Biochemist: The target is a C-type lysozyme inhibitor domain-containing protein from Pseudoalteromonadaceae, possibly just one domain of it. The binder is a nanobody of 121 residues.

Target sequence: MIKPLLSGLALVTLCACAEQSAPSNYLCDETLSASIVEYSDDEARLTFKDAEFSLNRQVSGSGVKYSADNVLFWSKGDEAMLILKGKKYQCSLTK

Starting nanobody: QVQLVESGGGLVQPGGSLRLSCAASGRTPDFLSTNWVRQPPGKGLEWVSGIEDDGGSTTYADSVEGRFTIIRDNDKKMVYLQMTSLKTEDTAVYYCAKGVKWGGHFFYDYEGQGTQVTVSS

In silico complex, binder last:
């Protein structure tokens, strides 16, 4: 009896948690760490100032834009603009 | 929904003047500004000038400062680019865009279809 674990193993190893993008780390305003993990084309999680935000992809003419209530993360190249509760932060991708 | 329509492009001689118009409708977030960007033949987009929606603060690329003036008419919901002392290197398709110049990049959400400016003898 061939166990379905063969197909189940592949599915288990490809679950959304295992297939999420690696975190992208940014330094904002030279001192504040931000981290973003993209789950799909439309969803991301941002960690900034000890808070976590679930964001959705927005249509933009340039770069990649994620937002939720009172938070925006808009990246292009190695830079991003983060807006939290109306305050803008200049973010640069770290290694 | 935001709509941007550019007009006023044309053929001018070097040293000439031209005024571009951008009709803007719809609401945008306060952190966006109205900007002119251009695409010279065979090249990428180059940011030219921007005007903030509140306060009216203006900024210019070094290559156009002193020659171009960005102007907003809030009553008519129009933004203009007054161009003077035009040079052949100003030849491009000019776009009006809602975006923000941040750091070394121009981020934008909306742009029009563009208007052609050709500076040639």
């Amino acid at each position: 009896m061939i166990k379905p674990l063969l197909s189940g193993l592949a599915l288990v190893t490809l679950c959304a948690c295992a297939e999420q993008s690696a975190p992208s780390n940014y330094l904002c305003d030279e001192t504040l760490s931000a981290s973003i993990v993209e789950y799909s084309d439309d969803e991301a999680r941002l960690t900034f100032k000890d808070a976590e935000f679930s964001l959705n992809r927005q249509v933009s003419g340039s770069g990649v834009k994620y937002s939720a209530d009172n938070v925006l993360f808009w990246s292009k190249g190695d830079e991003a603009m983060l807006i939290l509760k109306g305050k803008k932060y200049q973010c640069s991708l770290t290694k | 929904q935001v709509q941007l329509v550019e007009s006023g492009g044309g053929l001018v001689q070097p040293g000439g003047s031209l005024r571009l118009s951008c009709a803007a409708s719809g609401r945008t977030p306060d952190f966006l500004s109205t900007n002119w960007v251009r695409q010279p033949p065979g090249k990428g987009l180059e940011w030219v000038s921007g005007i903030e929606d509140d306060g009216g603060s203006t900024t210019y690329a070094d290559s156009v400062e002193g020659r171009f003036t960005i102007i907003r008419d809030n009553d008519k919901k129009m933004v203009y680019l007054q161009m003077t002392s035009l040079k052949t290197e100003d030849t491009a398709v000019y776009y009006c865009a809602k975006g923000v110049k941040w750091g070394g990049h121009f981020f934008y959400d909306y742009e029009g279809q563009g208007t052609q400016v050709t500076v040639s003898s």

Where does the nanobody sit?

Structural biologist: On target strands carrying the hydrophobic Leu72, Trp74, Met81 and Ile83 and the charged Lys65, Lys76, Glu79 and Lys88, and against a loop from Val59 to Ser62. Numbering is sequential along each chain and follows no antibody scheme. All the structures and effects here come from computation, not experiment.

Biochemist: Should I worry that H105N might wreck binding?

Structural biologist: No, it is predicted to enhance it. The binder's His105 rests against target Lys76 and Glu79. Asn105 keeps the Lys76 contact and hydrogen-bonds to Glu79, so a small amide may suit this charged spot better than the ring does. This design becomes the current lead.

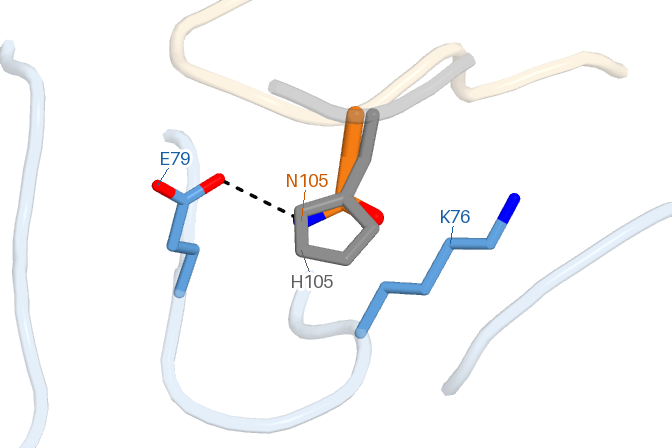
H105N beside target Lys76 and Glu79, with the old side chain gray, the new one orange and target residues blue. Here and below, any dashes link polar atoms that lie close in one sampled model; the text counts only contacts that most of the models share.

Biochemist: Is the binder improved by F31Y?

Structural biologist: It appears so in the model. The binder's Phe31 lies against target Leu72, Trp74, Met81 and Ile83. Tyr31 gives up Met81, keeps the others and adds a hydrogen bond to target Lys65. The likely advantage is that its ring still covers the hydrophobic patch while its hydroxyl reaches a polar neighbour. F31Y joins H105N in the current lead.

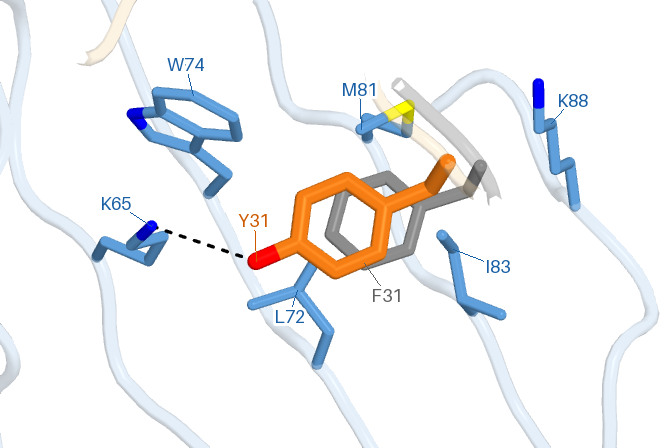
F31Y among target Lys65, Leu72, Trp74, Met81 and Ile83.

Biochemist: Is G103R likely to hurt the interaction?

Structural biologist: Yes, the prediction is that it does. The binder's Gly103 only grazes target Glu79 and Gln90, whereas Arg103 settles against Gln90. Its neighbours gain some packing, but binder Trp102 and Gly104 lose hydrogen bonds to target Tyr89 and Glu79, respectively. Glycine may permit a loop shape that a long side chain disturbs, so it stays.

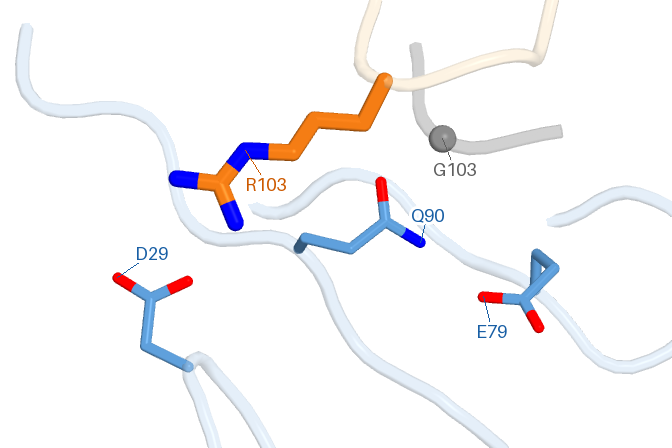
G103R near target Asp29, Glu79 and Gln90.

Biochemist: How would you describe the impact of Y108T on binding?

Structural biologist: Negative, by the prediction. The binder's Tyr108 pairs its backbone with target Gly61 and Ser62, lies against both, and offers its hydroxyl to the Gly61 backbone. Thr108 keeps the backbone pairing but loses that side-chain bond and the packing against Ser62. Threonine is probably too short to cover this loop, and the current lead stands.

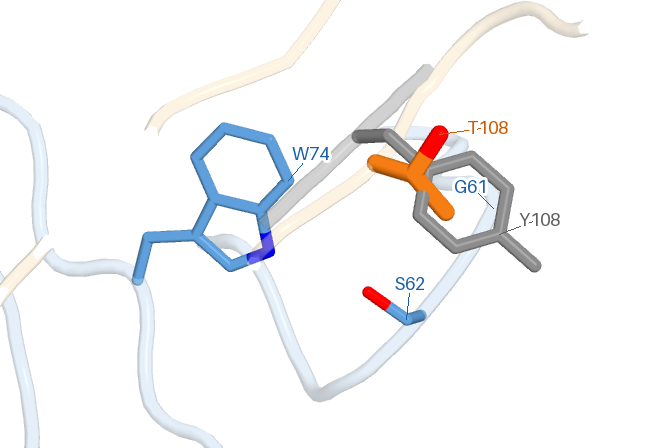
Y108T with target Gly61, Ser62 and Trp74.

Biochemist: Summarise what V100I/G103Y does to binding.

Structural biologist: Reduced binding is expected. The binder's Ile100 keeps valine's contact with target Met81 and adds Lys88, while Tyr103 leans on target Gln90. However, binder Gly104 and Asn105 lose their backbone hydrogen bonds to target Glu79. I suspect the loss of glycine again, though this design cannot separate the substitutions. Neither is kept.

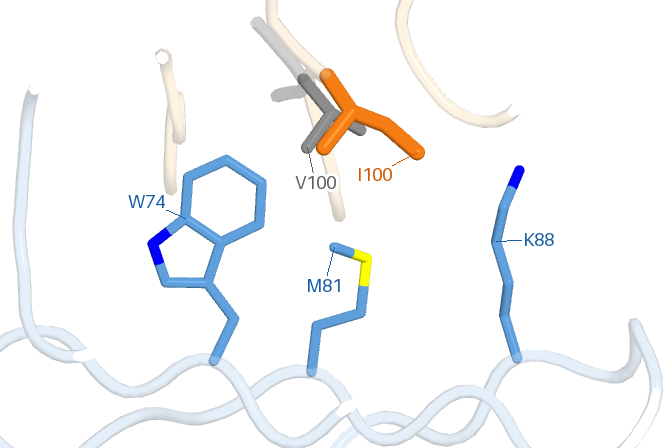
V100I with target Trp74, Met81 and Lys88.

Biochemist: Do I have reason to worry about Y108S?

Structural biologist: Yes, binding is predicted to worsen. The binder's Ser108 holds the backbone hydrogen bonds to target Gly61 and Ser62, but loses tyrosine's packing against both and its side-chain bond to Gly61. A hydroxyl on so short a side chain seems no replacement for the ring. Tyr108 stays.

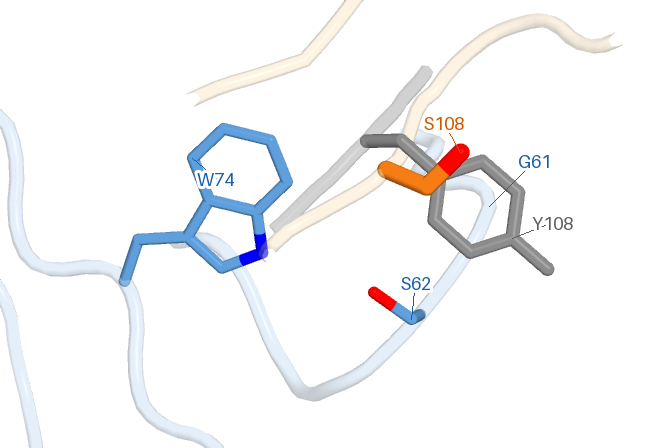
Y108S beside target Gly61, Ser62 and Trp74.

Biochemist: Does F106Y make this a better binder?

Structural biologist: It appears not; computed binding worsens. Either residue at binder position 106 hydrogen-bonds to target Lys76 through its backbone, so the direct contact does not explain the result. Nearby, binder Asn105 loses its backbone bond to target Glu79, and binder Phe107 comes away from target Ala80, which may reflect a shifted loop. The current lead keeps Phe106.

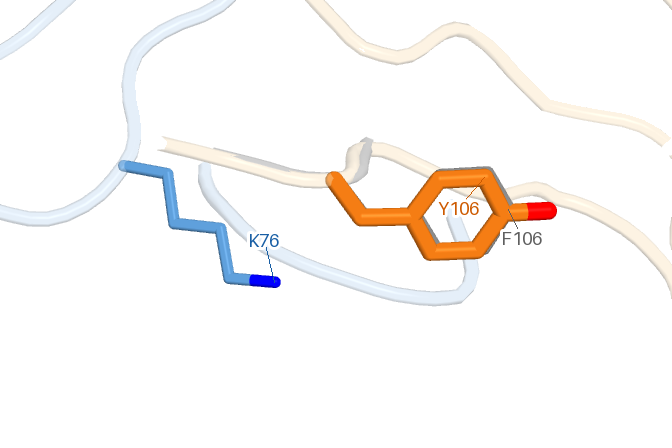
F106Y next to target Lys76.

Biochemist: Would V100L/G103R harm the interaction with the target?

Structural biologist: Yes, it is expected to, and badly. The binder's Leu100 keeps target Met81 and adds Trp74, while Arg103 rests on target Gln90 and forms a salt bridge with target Asp29. Yet binder Trp102 loses both its packing and its hydrogen bond with target Tyr89, and binder Gly104 its bond to target Glu79. A disturbed loop may outweigh the new contacts, though the part played by Leu100 is unclear. Both substitutions are dropped.

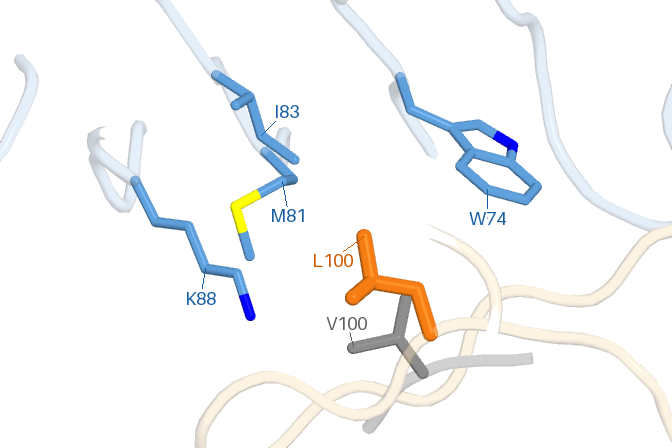
V100L among target Trp74, Met81, Ile83 and Lys88.

Biochemist: What impact does Y108L have?

Structural biologist: A negative one on predicted binding. The binder's Leu108 preserves the backbone pairing with target Gly61 and Ser62, but loses tyrosine's packing and side-chain hydrogen bond. Hydrophobicity alone seems insufficient, perhaps because a flat ring lies along a glycine-containing loop better than a branched chain can. The current lead keeps its tyrosine.

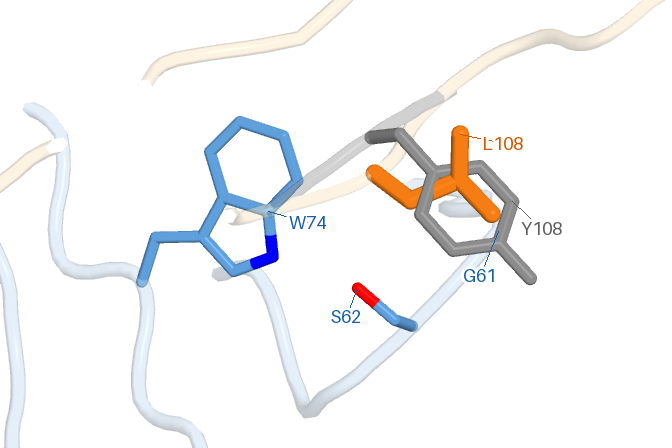
Y108L near target Gly61, Ser62 and Trp74.

Biochemist: What is the binding consequence of G103K/N105D?

Structural biologist: Greatly reduced binding, as modelled. The binder's Lys103 meets target Gln90, and Asp105 forms a salt bridge with target Lys76. But asparagine's hydrogen bonds to Lys76 and Glu79 disappear, as do those from binder Trp102 to target Tyr89 and binder Gly104 to Glu79. The new charge pair apparently cannot offset the wider disruption. Either substitution could be responsible, and neither carries forward.

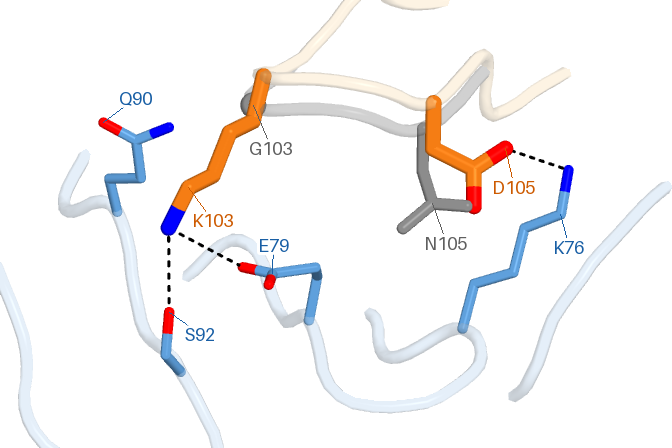
G103K/N105D with target Lys76, Glu79, Gln90 and Ser92.

Biochemist: Should I be concerned about V100E/N105R?

Structural biologist: No, it seems to leave predicted binding alone. The binder's Glu100 still touches target Met81 and gains a salt bridge with Lys88. Its Arg105 lies along target Lys76 and Glu79 and pairs with Asp78, but gives up asparagine's hydrogen bonds. Gains and losses may cancel, especially since charged groups pay to shed water. The current lead is unchanged.

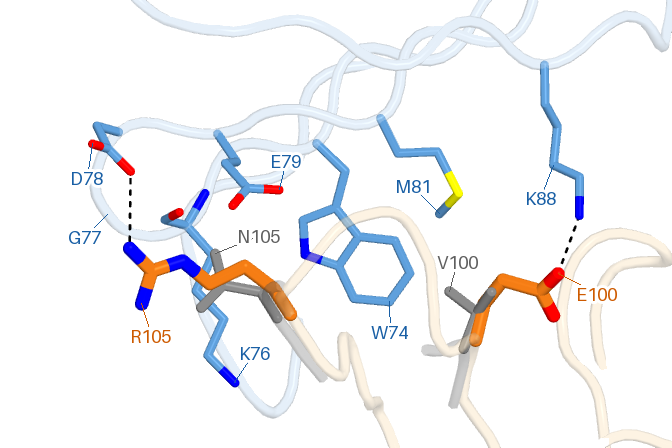
V100E/N105R with target Lys76, Asp78, Glu79, Met81 and Lys88.

Biochemist: Is the binder improved by N105V/F106L?

Structural biologist: It appears not; computed binding hardly changes. The binder's Val105 rests on target Lys76 and Glu79 without asparagine's hydrogen bonds, and Leu106 keeps the backbone bond to Lys76. Binder Gly104 loses its bond to Glu79, while Phe107 gains contact with target Met81. Packing may compensate for the lost polar contacts. The pair is not adopted.

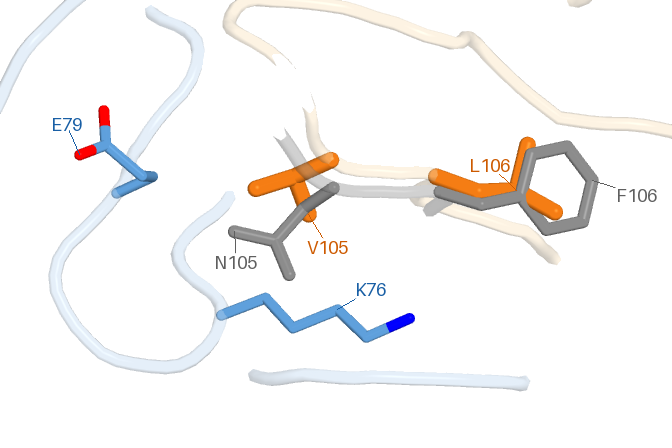
N105V/F106L beside target Lys76 and Glu79.

Biochemist: Is G104S/N105E likely to hurt the interaction?

Structural biologist: No, it is predicted to help. The binder's Ser104 retains glycine's backbone bond to target Glu79 and adds another through its hydroxyl. Glu105 trades asparagine's hydrogen bonds for a salt bridge with target Lys76, and lies against both Lys76 and Glu79. Giving each charged residue a side-chain partner plausibly helps, though neither substitution can take the credit alone. Both enter the current lead.

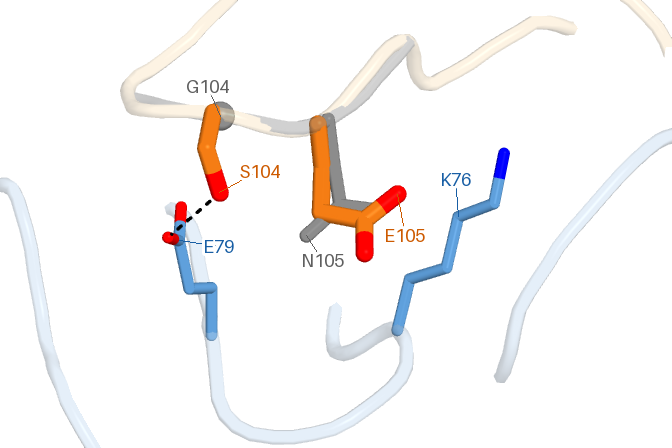
G104S/N105E with target Lys76 and Glu79.

Biochemist: How would you describe the effect of L32N?

Structural biologist: Negative, and the computed loss is large. The binder's Leu32 sits against target Trp74, whereas Asn32 finds no lasting partner. Binder Tyr31 also loses target Leu72 and Ile83, and contacts shift elsewhere. A polar amide here seems to loosen the hold on the whole hydrophobic patch, so Leu32 stays.

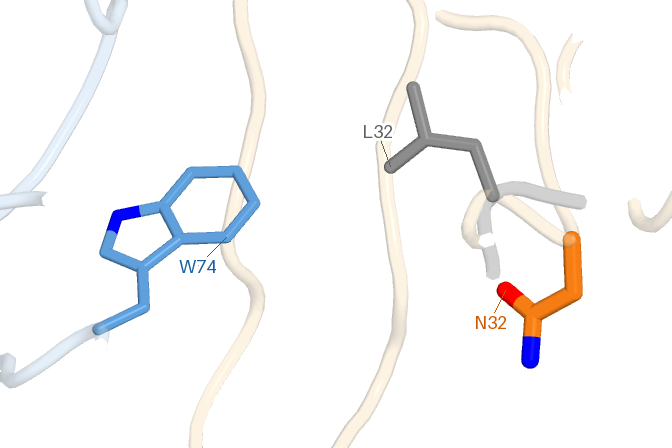
L32N next to target Trp74.

Biochemist: Sum up the consequence of W102F.

Structural biologist: Essentially unaltered binding, according to the model. The binder's Phe102 touches target Met81, Lys88, Tyr89 and Gln90 just as Trp102 does, but cannot hydrogen-bond to the Tyr89 backbone. That suggests aromatic coverage matters more here than the bond. The current lead retains Trp102.

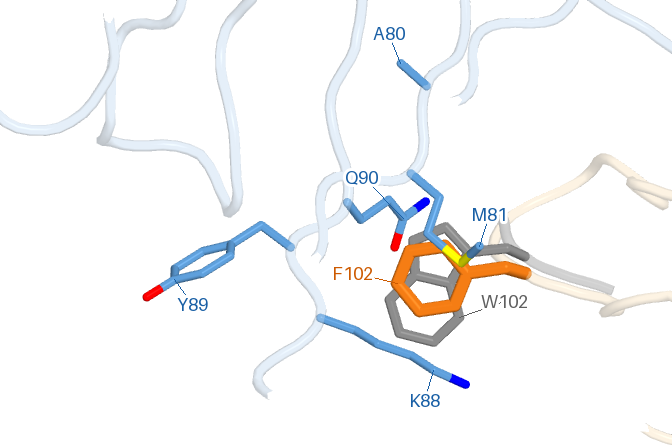
W102F among target Ala80, Met81, Lys88, Tyr89 and Gln90.

Biochemist: Should I worry about Y108F?

Structural biologist: No, predicted binding is about the same. The binder's Phe108 keeps both the backbone pairing and the packing with target Gly61 and Ser62. In the current lead, Tyr108 no longer bonds to Gly61 through its hydroxyl, so the ring is probably what counts. Tyrosine remains.

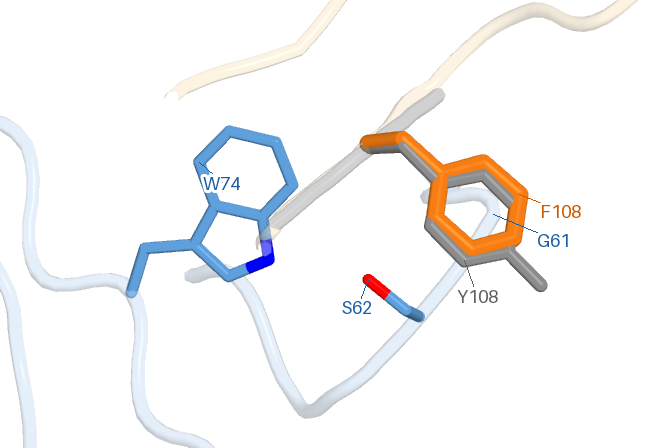
Y108F with target Gly61, Ser62 and Trp74.

Biochemist: Does L32D/W102T improve the binder?

Structural biologist: It appears not; binding is predicted to be far worse. The binder cannot be placed reliably, so I cannot describe new contacts. The design removes binder Leu32 from target Trp74, and the Trp102 ring from target Met81 and its neighbours. Losing both hydrophobic supports may explain it, but their shares are unknown. Neither substitution is kept.

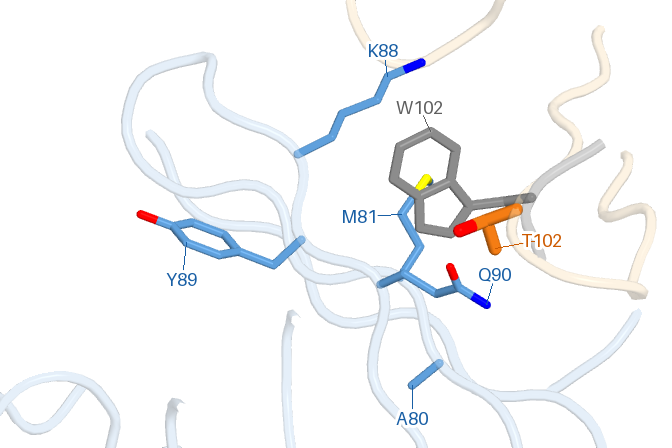
W102T with target Ala80, Met81, Lys88, Tyr89 and Gln90.

Biochemist: Which design ranks best overall?

Structural biologist: The one carrying F31Y/G104S/H105E. Its predicted binding is far better than that of the start, and its interface is modelled with confidence.

Its sequence: QVQLVESGGGLVQPGGSLRLSCAASGRTPDYLSTNWVRQPPGKGLEWVSGIEDDGGSTTYADSVEGRFTIIRDNDKKMVYLQMTSLKTEDTAVYYCAKGVKWGSEFFYDYEGQGTQVTVSS

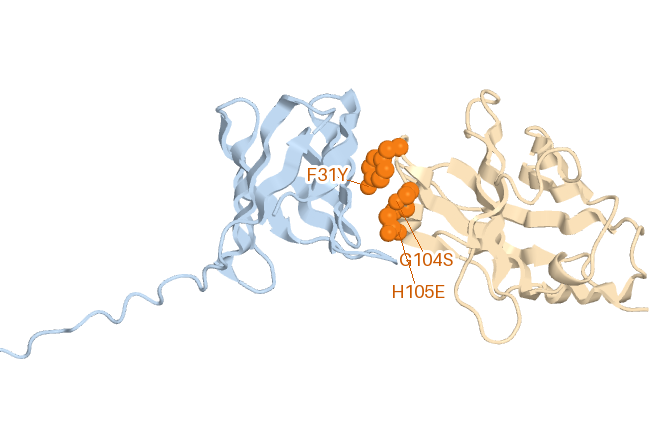
The whole final complex, with the target pale blue, the binder pale orange and side chains that differ from the start as orange spheres.

Biochemist: What does this target want from a binder?

Structural biologist: The predictions favor hydrophobic cover around target Trp74 and Met81, supplied by binder Tyr31, Leu32, Val100, Phe107 and either tryptophan or phenylalanine at 102. Binder position 108 does best with a tyrosine or phenylalanine ring against target Gly61 and Ser62. They also favor polar partners for the target's charges: Tyr31 and Asp109 for target Lys65, and Ser104 with Glu105 for target Glu79 and Lys76. They disfavor polar residues at binder position 32, large side chains in place of Gly103, tyrosine at 106, and small or aliphatic residues at 108.